The target is a protein from Catenulispora that contains a TetR-like C-terminal domain.

Its sequence: TIPDPFTALVAELTDFQRGVSRPGRLSLVGTMLQENTDPQVQQRYQARVIHPRRHRITAILQAAQALGQIDHDADLTLAVPMCTGTWYGRALAGDPIPTDWPTRTATLVWRALGGEAREAQS

The site is mostly helical, with exposed hydrophobic side chains set among many arginines. A 63-residue minibinder lies against it with two helices.

The starting binder: MSPFDQILLELIALLEELDRANARSAPPDSPAARRMRARVDRAMERFLKMRRERNRRARRRRQ

Computed backbone of the complex, before any changes:
Amino acid sequence: TIPDPFTALVAELTDFQRGVSRPGRLSLVGTMLQENTDPQVQQRYQARVIHPRRHRITAILQAAQALGQIDHDADLTLAVPMCTGTWYGRALAGDPIPTDWPTRTATLVWRALGGEAREAQS
Amino acid sequence: MSPFDQILLELIALLEELDRANARSAPPDSPAARRMRARVDRAMERFLKMRRERNRRARRRRQ
């Protein structure tokens, strides 16, 4: 079970930020988006690298729905990519990414899904 | 399969392994975690080198 979904989401995004900030990771992402990349390689990347985190985020948001912390009819199909998408949006624009990006993003996602701002547990 | 695709598949496997290790709550400073990160870093360096070489070859074909 996931008794504190907001804190769990912050932890997932913290781990995401740590990983994607390492040298070369954005170059790998860009390579996976190129049309000339072998589709089998793209599919493997999606299945083994991208989808596991997205599945964990989905489970987190479903737990939040079950606890009444966000709307029971929240659109998880788009909410899940919103969680990591703000990082990529700032990186693409050349904007600095704040150290507290995980908490700020989780807060925005909660508000977008009908929830209240929460504090991540430490 | 091309050498570039082989490097990509190696990176993908290492990143999956790292993700599973993180899910198991391994300490981030453990010797095992450091070894895994080092493997990823080395594969990343090979990927970046080969990507630069591929970009240079593509540029030459336009001449």
């Amino acid at each position: 079970t996931i008794p504190d979904p907001f804190t769990a989401l912050v932890a997932e995004l913290t781990d995401f930020q740590r990983g994607v900030s390492r040298p070369g990771r954005l170059s790998l992402v860009g390579t996976m988006l190129q049309e000339n990349t072998d589709p089998q390689v793209q599919q493997r990347y999606q299945a083994r690298v991208i989808h596991p985190r997205r599945h964990r985020i989905t489970a987190i948001l479903q737990a939040a729905q079950a606890l009444g912390q966000i709307d029971h009819d929240a659109d998880l199909t788009l909410a899940v990519p919103m969680c990591t998408g703000t990082w990529y949006g700032r990186a693409l624009a050349g904007d600095p990414i704040p150290t507290d990006w995980p908490t700020r993003t989780a807060t925005l996602v909660w508000r977008a899904l009908g929830g209240e701002a929460r504090e991540a547990q430490s | 399969m091309s050498p570039f695709d082989q490097i990509l598949l190696e990176l993908i496997a290492l990143l999956e392994e790292l993700d599973r290790a993180n899910a198991r709550s391994a300490p981030p400073d453990s010797p095992a975690a450091r070894r895994m990160r080092a493997r990823v870093d080395r594969a990343m360096e090979r990927f970046l080198k080969m990507r630069r070489e591929r970009n240079r070859r593509a540029r030459r074909r336009r001449q």

All structures and changes in binding here are computed, not measured. Each step edits the parent, the best design so far, and edits always refer to binder positions.

We begin with p.Leu9Tyr, p.Met44Thr and p.Arg51Leu. Leu9 rests on target Val41 and Arg44, Met44 covers target Gly24 and Arg25, and Arg51 grazes target Ser27 and Thr31. Upon these edits, the complex is predicted to form about as readily, so the parent stays. Tyr9 and Leu51 reproduce the old contacts, while the shorter Thr44 reaches only Gly24.

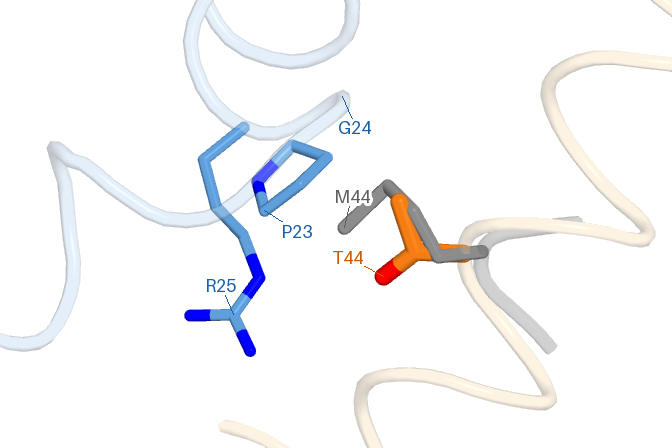
The edit p.Met44Thr beside target Pro23, Gly24 and Arg25, with the old side chain gray, the new one orange and target residues blue. Each close-up shows one of several predicted models, with close polar atoms joined by dashes; only those that persist from model to model count as bonds in the text.

Next come p.Leu9Met and p.Ile12Met. Leu9 neighbours Ile12 on the first helix, where Ile12 nestles against target Arg44, Tyr45 and Arg48. Set against the parent, the variant shows far inferior predicted binding. No reliable placement emerges. Methionine is also hydrophobic, so the branched shapes may matter, though the two edits cannot be separated.

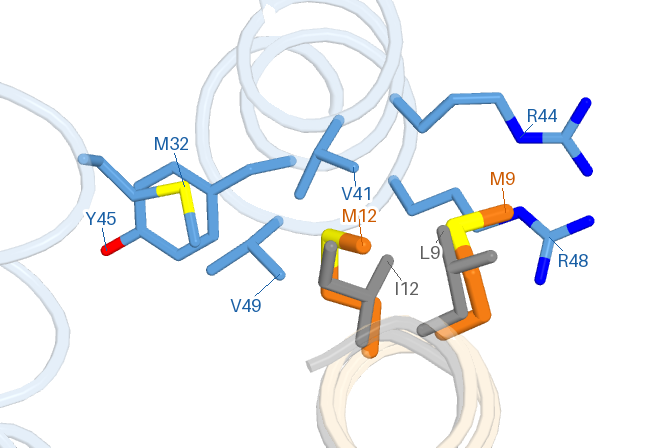
The edits p.Ile12Met and p.Leu9Met near target Val41, Arg44, Tyr45 and Arg48.

The pair p.Ile12Trp and p.Leu15Pro alters that same isoleucine and a leucine touching target Val49. It is a large loss for predicted binding, and the binder's position becomes uncertain. Tryptophan may be too bulky, and proline, lacking a backbone NH, tends to disrupt helices.

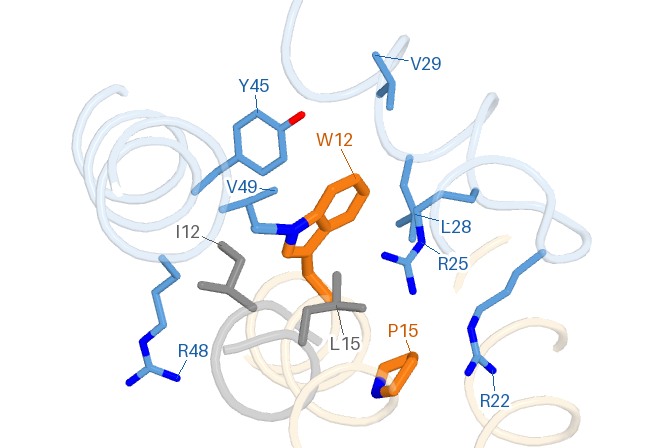
The edits p.Ile12Trp and p.Leu15Pro near target Leu28, Tyr45, Arg48 and Val49.

Now take p.Asp5Glu and p.Asn22Gln. Asp5 touches target Val41 near the like-charged target Asp38, and Asn22 hydrogen-bonds to target Asp15. The predicted verdict is no real gain, no real loss, and the parent stands. The repulsion and hydrogen bond both persist, as suits edits that lengthen side chains without changing their chemistry. Position 5 leaves Val41, and binder Leu9 leaves target Arg44.

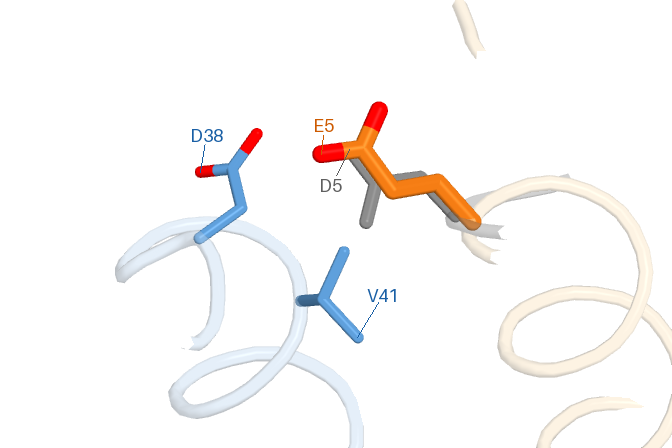
The edit p.Asp5Glu beside target Asp38 and Val41.

The next step combines p.Glu16Lys, p.Arg37Ser and p.Phe47Arg. Glu16 forms a salt bridge with target Arg48, Arg37 sits near target Arg22, and Phe47 lies across target Ser27, Leu28 and Thr31. The variant is annotated as affinity-lowering in the prediction. Lys16 loses the bridge, and Ser37 merely brushes target Arg25. Arg47 hydrogen-bonds to Ser27 and Thr31, but binder Phe4, Asp5 and Leu11 lose packing. The new bonds may not repay that loosening.

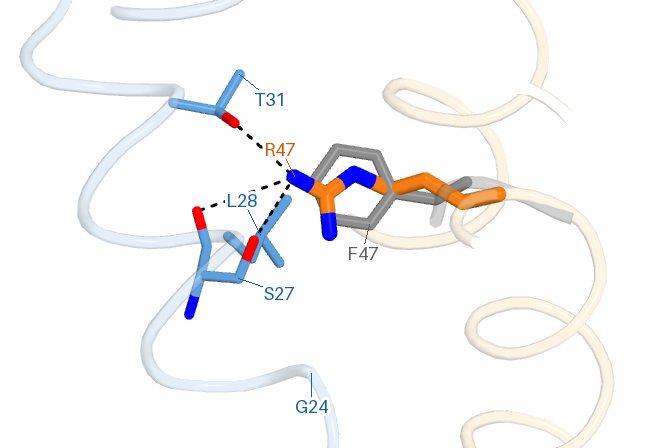
The edit p.Phe47Arg beside target Ser27, Leu28 and Thr31.

Consider p.Phe4Gln, p.Glu16Tyr and p.Met44Asn, replacing residues that meet target Thr31, Arg48 and the Gly24–Arg25 stretch, respectively. Relative to the parent, predicted affinity is lowered. Tyr16 leans on Arg48 without a salt bridge, and Asn44 trades packing for a hydrogen bond to the backbone of target Pro23. Gln4 hardly reaches Thr31, and binder Leu8 loses it too. Reduced hydrophobic coverage is a plausible cause.

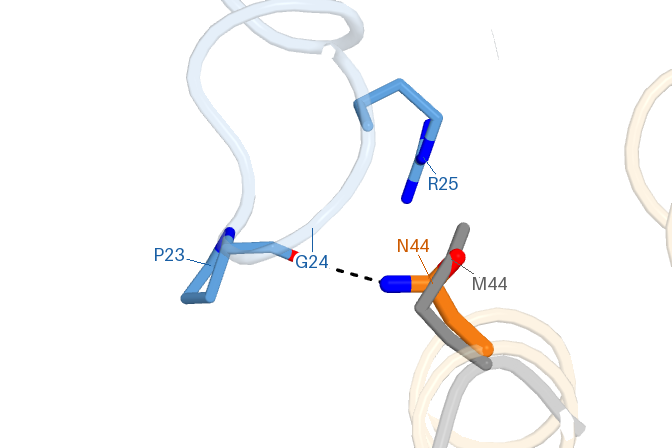
The edit p.Met44Asn beside target Pro23, Gly24 and Arg25.

With p.Phe4His and p.Leu8Ser, we change the phenylalanine on target Thr31 and a leucine spanning target Thr31, Met32 and Val41. Upon these edits, the modelled complex forms less readily. Both replacements make only glancing contact, probably leaving this largely nonpolar patch poorly covered.

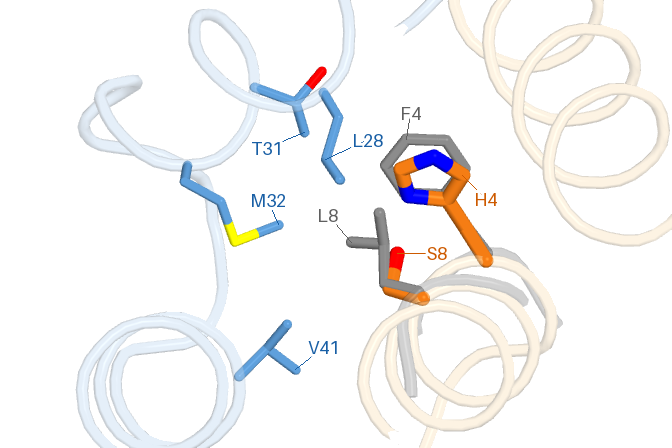
The edits p.Leu8Ser and p.Phe4His near target Thr31, Met32 and Val41.

The following step joins p.Leu9Tyr, p.Leu15Ile and p.Met44Leu. The old residues touch target Val41 and Arg44, Val49, and Gly24 and Arg25, respectively. Compared with the parent, predicted binding is superior, and all three edits are carried forward. Tyr9 and Leu44 keep the same partners, while Ile15 adds target Arg25. Binder Asp19 switches its salt bridge from target Arg56 to Arg53, and binder Asp5 leaves Val41. A closer hydrophobic fit may explain the gain, but no edit is isolated.

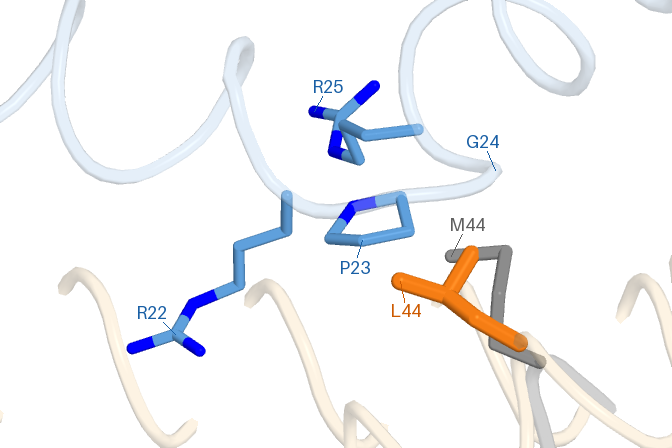
The edit p.Met44Leu beside target Arg22, Pro23, Gly24 and Arg25.

We turn to p.Phe4Met, p.Leu11Val and p.Ile12Glu. Phe4 covers target Thr31, Leu11 meets target Leu28, and Ile12 sits by target Tyr45 and its flanking arginines. Together they are a large loss for predicted binding, with no dependable model of the complex. Glutamate might seem suited to arginines, but their long stems and the tyrosine ring probably call for a nonpolar partner.

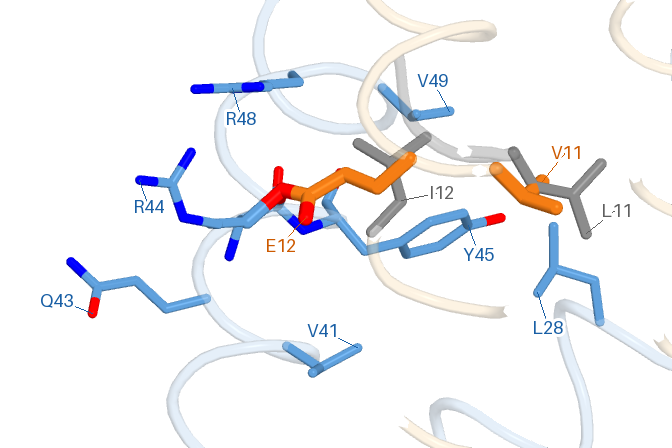
The edits p.Ile12Glu and p.Leu11Val near target Leu28, Arg44, Tyr45 and Arg48.

Next are p.Ile12Gln, p.Val40Tyr and p.Leu44Asp. Besides Ile12 in its niche, these replace a valine skimming target Arg22 and the leucine over target Gly24 and Arg25. This variant is dropped, as it is predicted to bind far worse. Its placement is unresolved, but making both packing residues polar could be responsible.

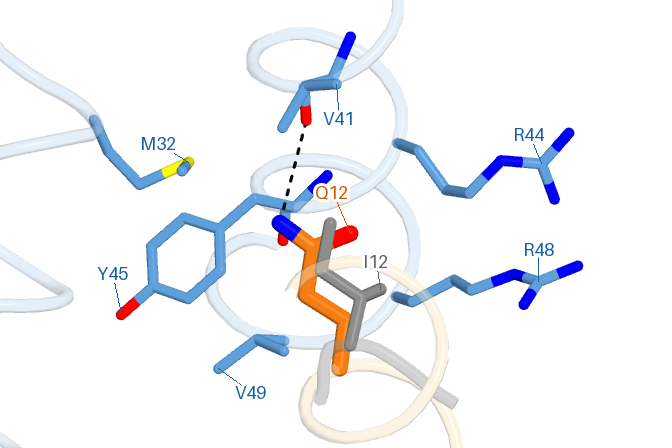
The edit p.Ile12Gln near target Arg44, Tyr45 and Arg48.

The edits p.Leu8Tyr and p.Ile15Arg replace the leucine on target Thr31, Met32 and Val41 and the isoleucine on target Arg25 and Val49. The prediction marks the variant as strongly affinity-lowering, and yields no trustworthy arrangement. Tyrosine may crowd its patch, while arginine would bring positive charge close to Arg25.

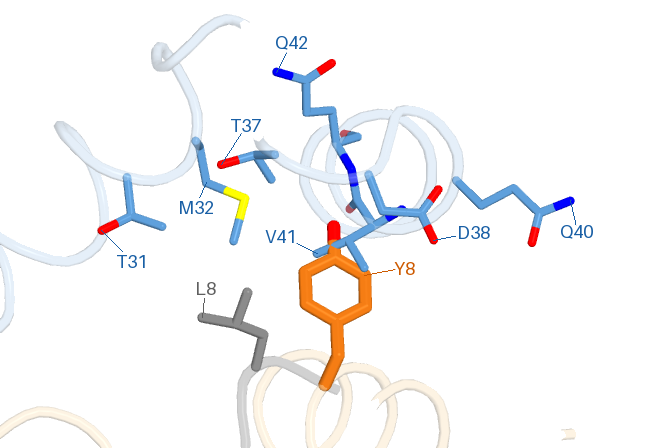
The edit p.Leu8Tyr, with the variant laid onto the parent's pose, near target Thr31, Met32 and Val41.

Consider p.Leu8Phe with p.Ile12Glu, one helical turn apart, where the parent contacts target Thr31, Met32 and Val41, and Arg44, Tyr45 and Arg48. Predicted affinity is sharply lowered, again without a settled placement. Glu12 has appeared in such an outcome before, so we cannot blame the phenylalanine specifically.

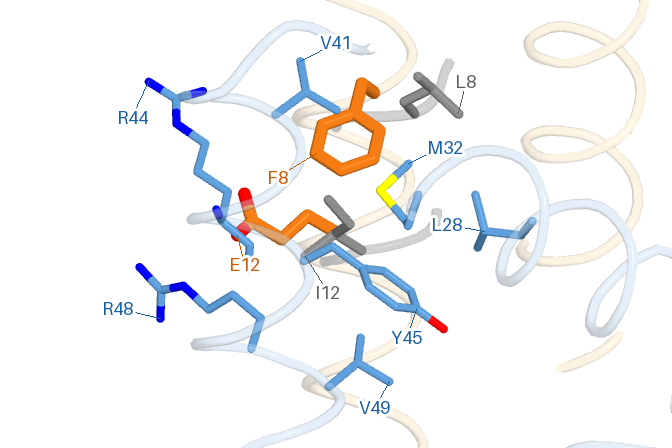
The edits p.Ile12Glu and p.Leu8Phe near target Met32, Val41, Tyr45 and Arg48.

Now come p.Glu16Ser and p.Ser25Gly. Glu16 pairs with target Arg48, whereas Ser25 lies in a binder loop with no lasting target contact. Upon these edits, the complex is predicted to form more readily, and both enter the parent. Ser16 gives up the salt bridge but still touches Arg48 and hydrogen-bonds to its backbone, and binder Leu44 leaves target Gly24. The new bond may help, as may a more flexible loop, although Gly25 remains out of steady contact.

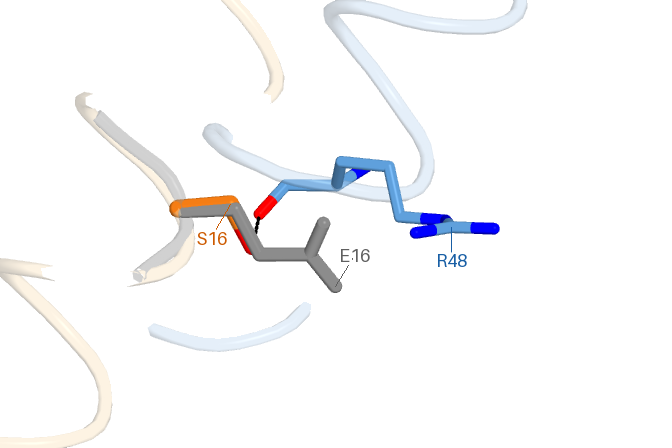
The edit p.Glu16Ser beside target Arg48.

The pair p.Leu8Ile and p.Leu11Met changes the leucines on the target's Thr31, Met32 and Val41 patch and on its Leu28. Against the parent, predicted binding is far inferior. Ile8 exchanges Thr31 for Leu28, Met11 keeps Leu28, binder Phe47 loses Thr31, and binder Leu44 regains target Gly24. Uncovering Thr31 may contribute, but these modest shifts do not fully explain so large a loss.

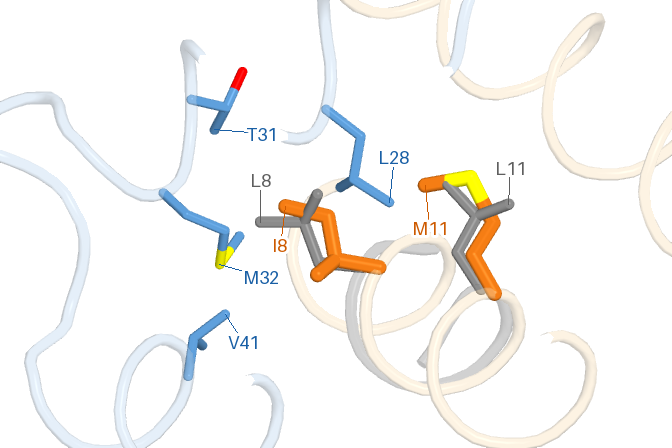
The edits p.Leu8Ile and p.Leu11Met near target Leu28, Thr31, Met32 and Val41.

Take p.Arg37Ala and p.Arg51Lys. Arg37 presses against the like-charged target Arg22, and Arg51 now hydrogen-bonds to target Ser27. The pair is roughly binding-neutral in the prediction and is not kept. Ala37 sheds the repulsion along with most of the packing, which may cancel out. Lys51 bonds to Ser27 and target Thr31, and binder Pro28 meets target Arg18, with no evident net benefit.

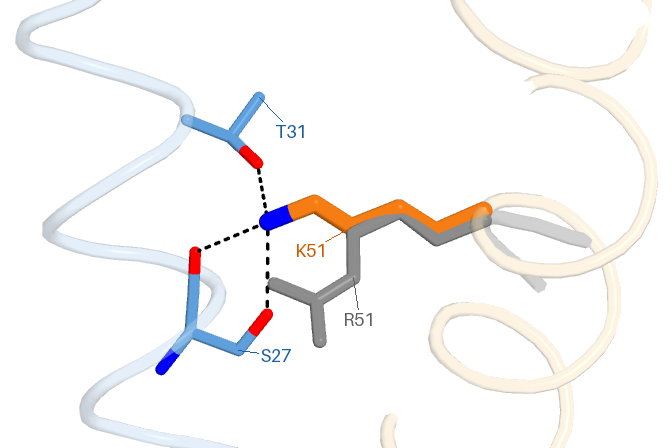
The edit p.Arg51Lys beside target Ser27 and Thr31.

Another step combines p.Leu8Arg, p.Ile15Tyr and p.Ala23Ser. The old residues touch target Thr31, Met32 and Val41, Arg25 and Val49, and Arg56, respectively. The variant is dropped, being predicted to bind worse. Arg8 hydrogen-bonds to target Thr31 and Thr37 but leaves Met32. Tyr15 adds a bond to the backbone of target Gly19, and Ser23 stays on Arg56. Binder Ser16 loses its backbone bond, and binder Asp19 returns from target Arg53 to Arg56. The larger side chains probably disturb the fit more than their new bonds repay.

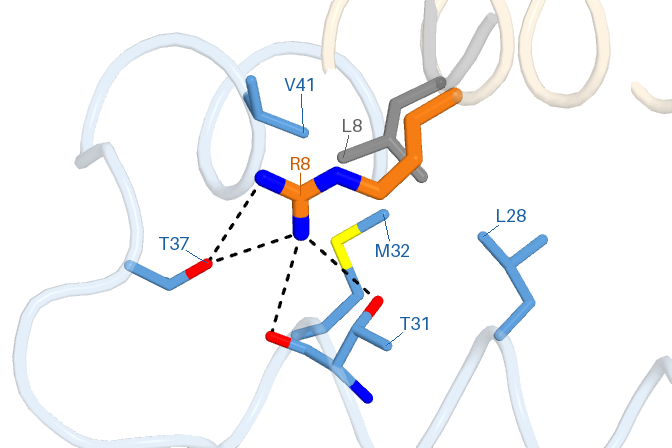
The edit p.Leu8Arg near target Leu28, Thr31, Met32, Thr37 and Val41.

The best design overall carries p.Leu9Tyr, p.Leu15Ile, p.Glu16Ser, p.Ser25Gly and p.Met44Leu. It has a confidently modelled interface and is predicted to bind better than the start.

Its sequence: MSPFDQILYELIALISELDRANARGAPPDSPAARRMRARVDRALERFLKMRRERNRRARRRRQ

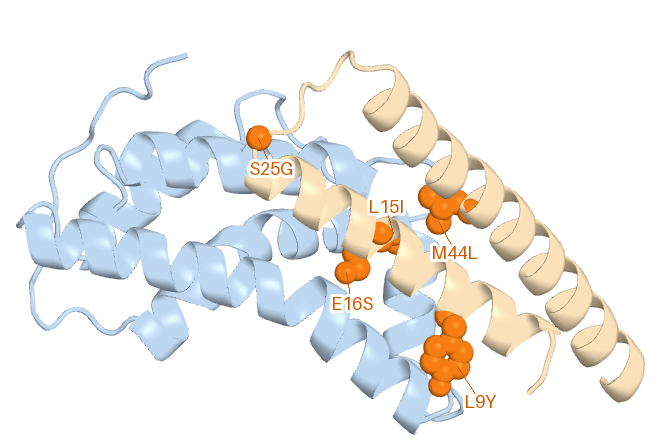
The final complex, with the target pale blue, the binder pale orange and side chains that differ from the start as orange spheres.

For this target, the predictions favor a closely fitted hydrophobic stripe on the binder's first helix: Leu8 on target Thr31, Met32 and Val41, Leu11 on target Leu28, Ile12 among target Arg44, Tyr45 and Arg48, and Ile15 on target Arg25 and Val49. Every variant altering position 8 or 12 fares worse, though always with other edits present. Binder Phe4 and Phe47 cover target Thr31, and binder Leu44 supplies nonpolar packing on target Arg25.

Around this core, the predictions favor a small hydrogen-bonding residue at binder position 16, at least alongside Gly25. The best design also keeps salt bridges from binder Asp19 and Asp41 to target Arg53 and Arg22, while binder positions 5, 22, 37 and 51 tolerate some change. The predictions argue against charge, extra bulk or proline in the stripe, and against trading its packing for hydrogen bonds, even where target arginines lie close by.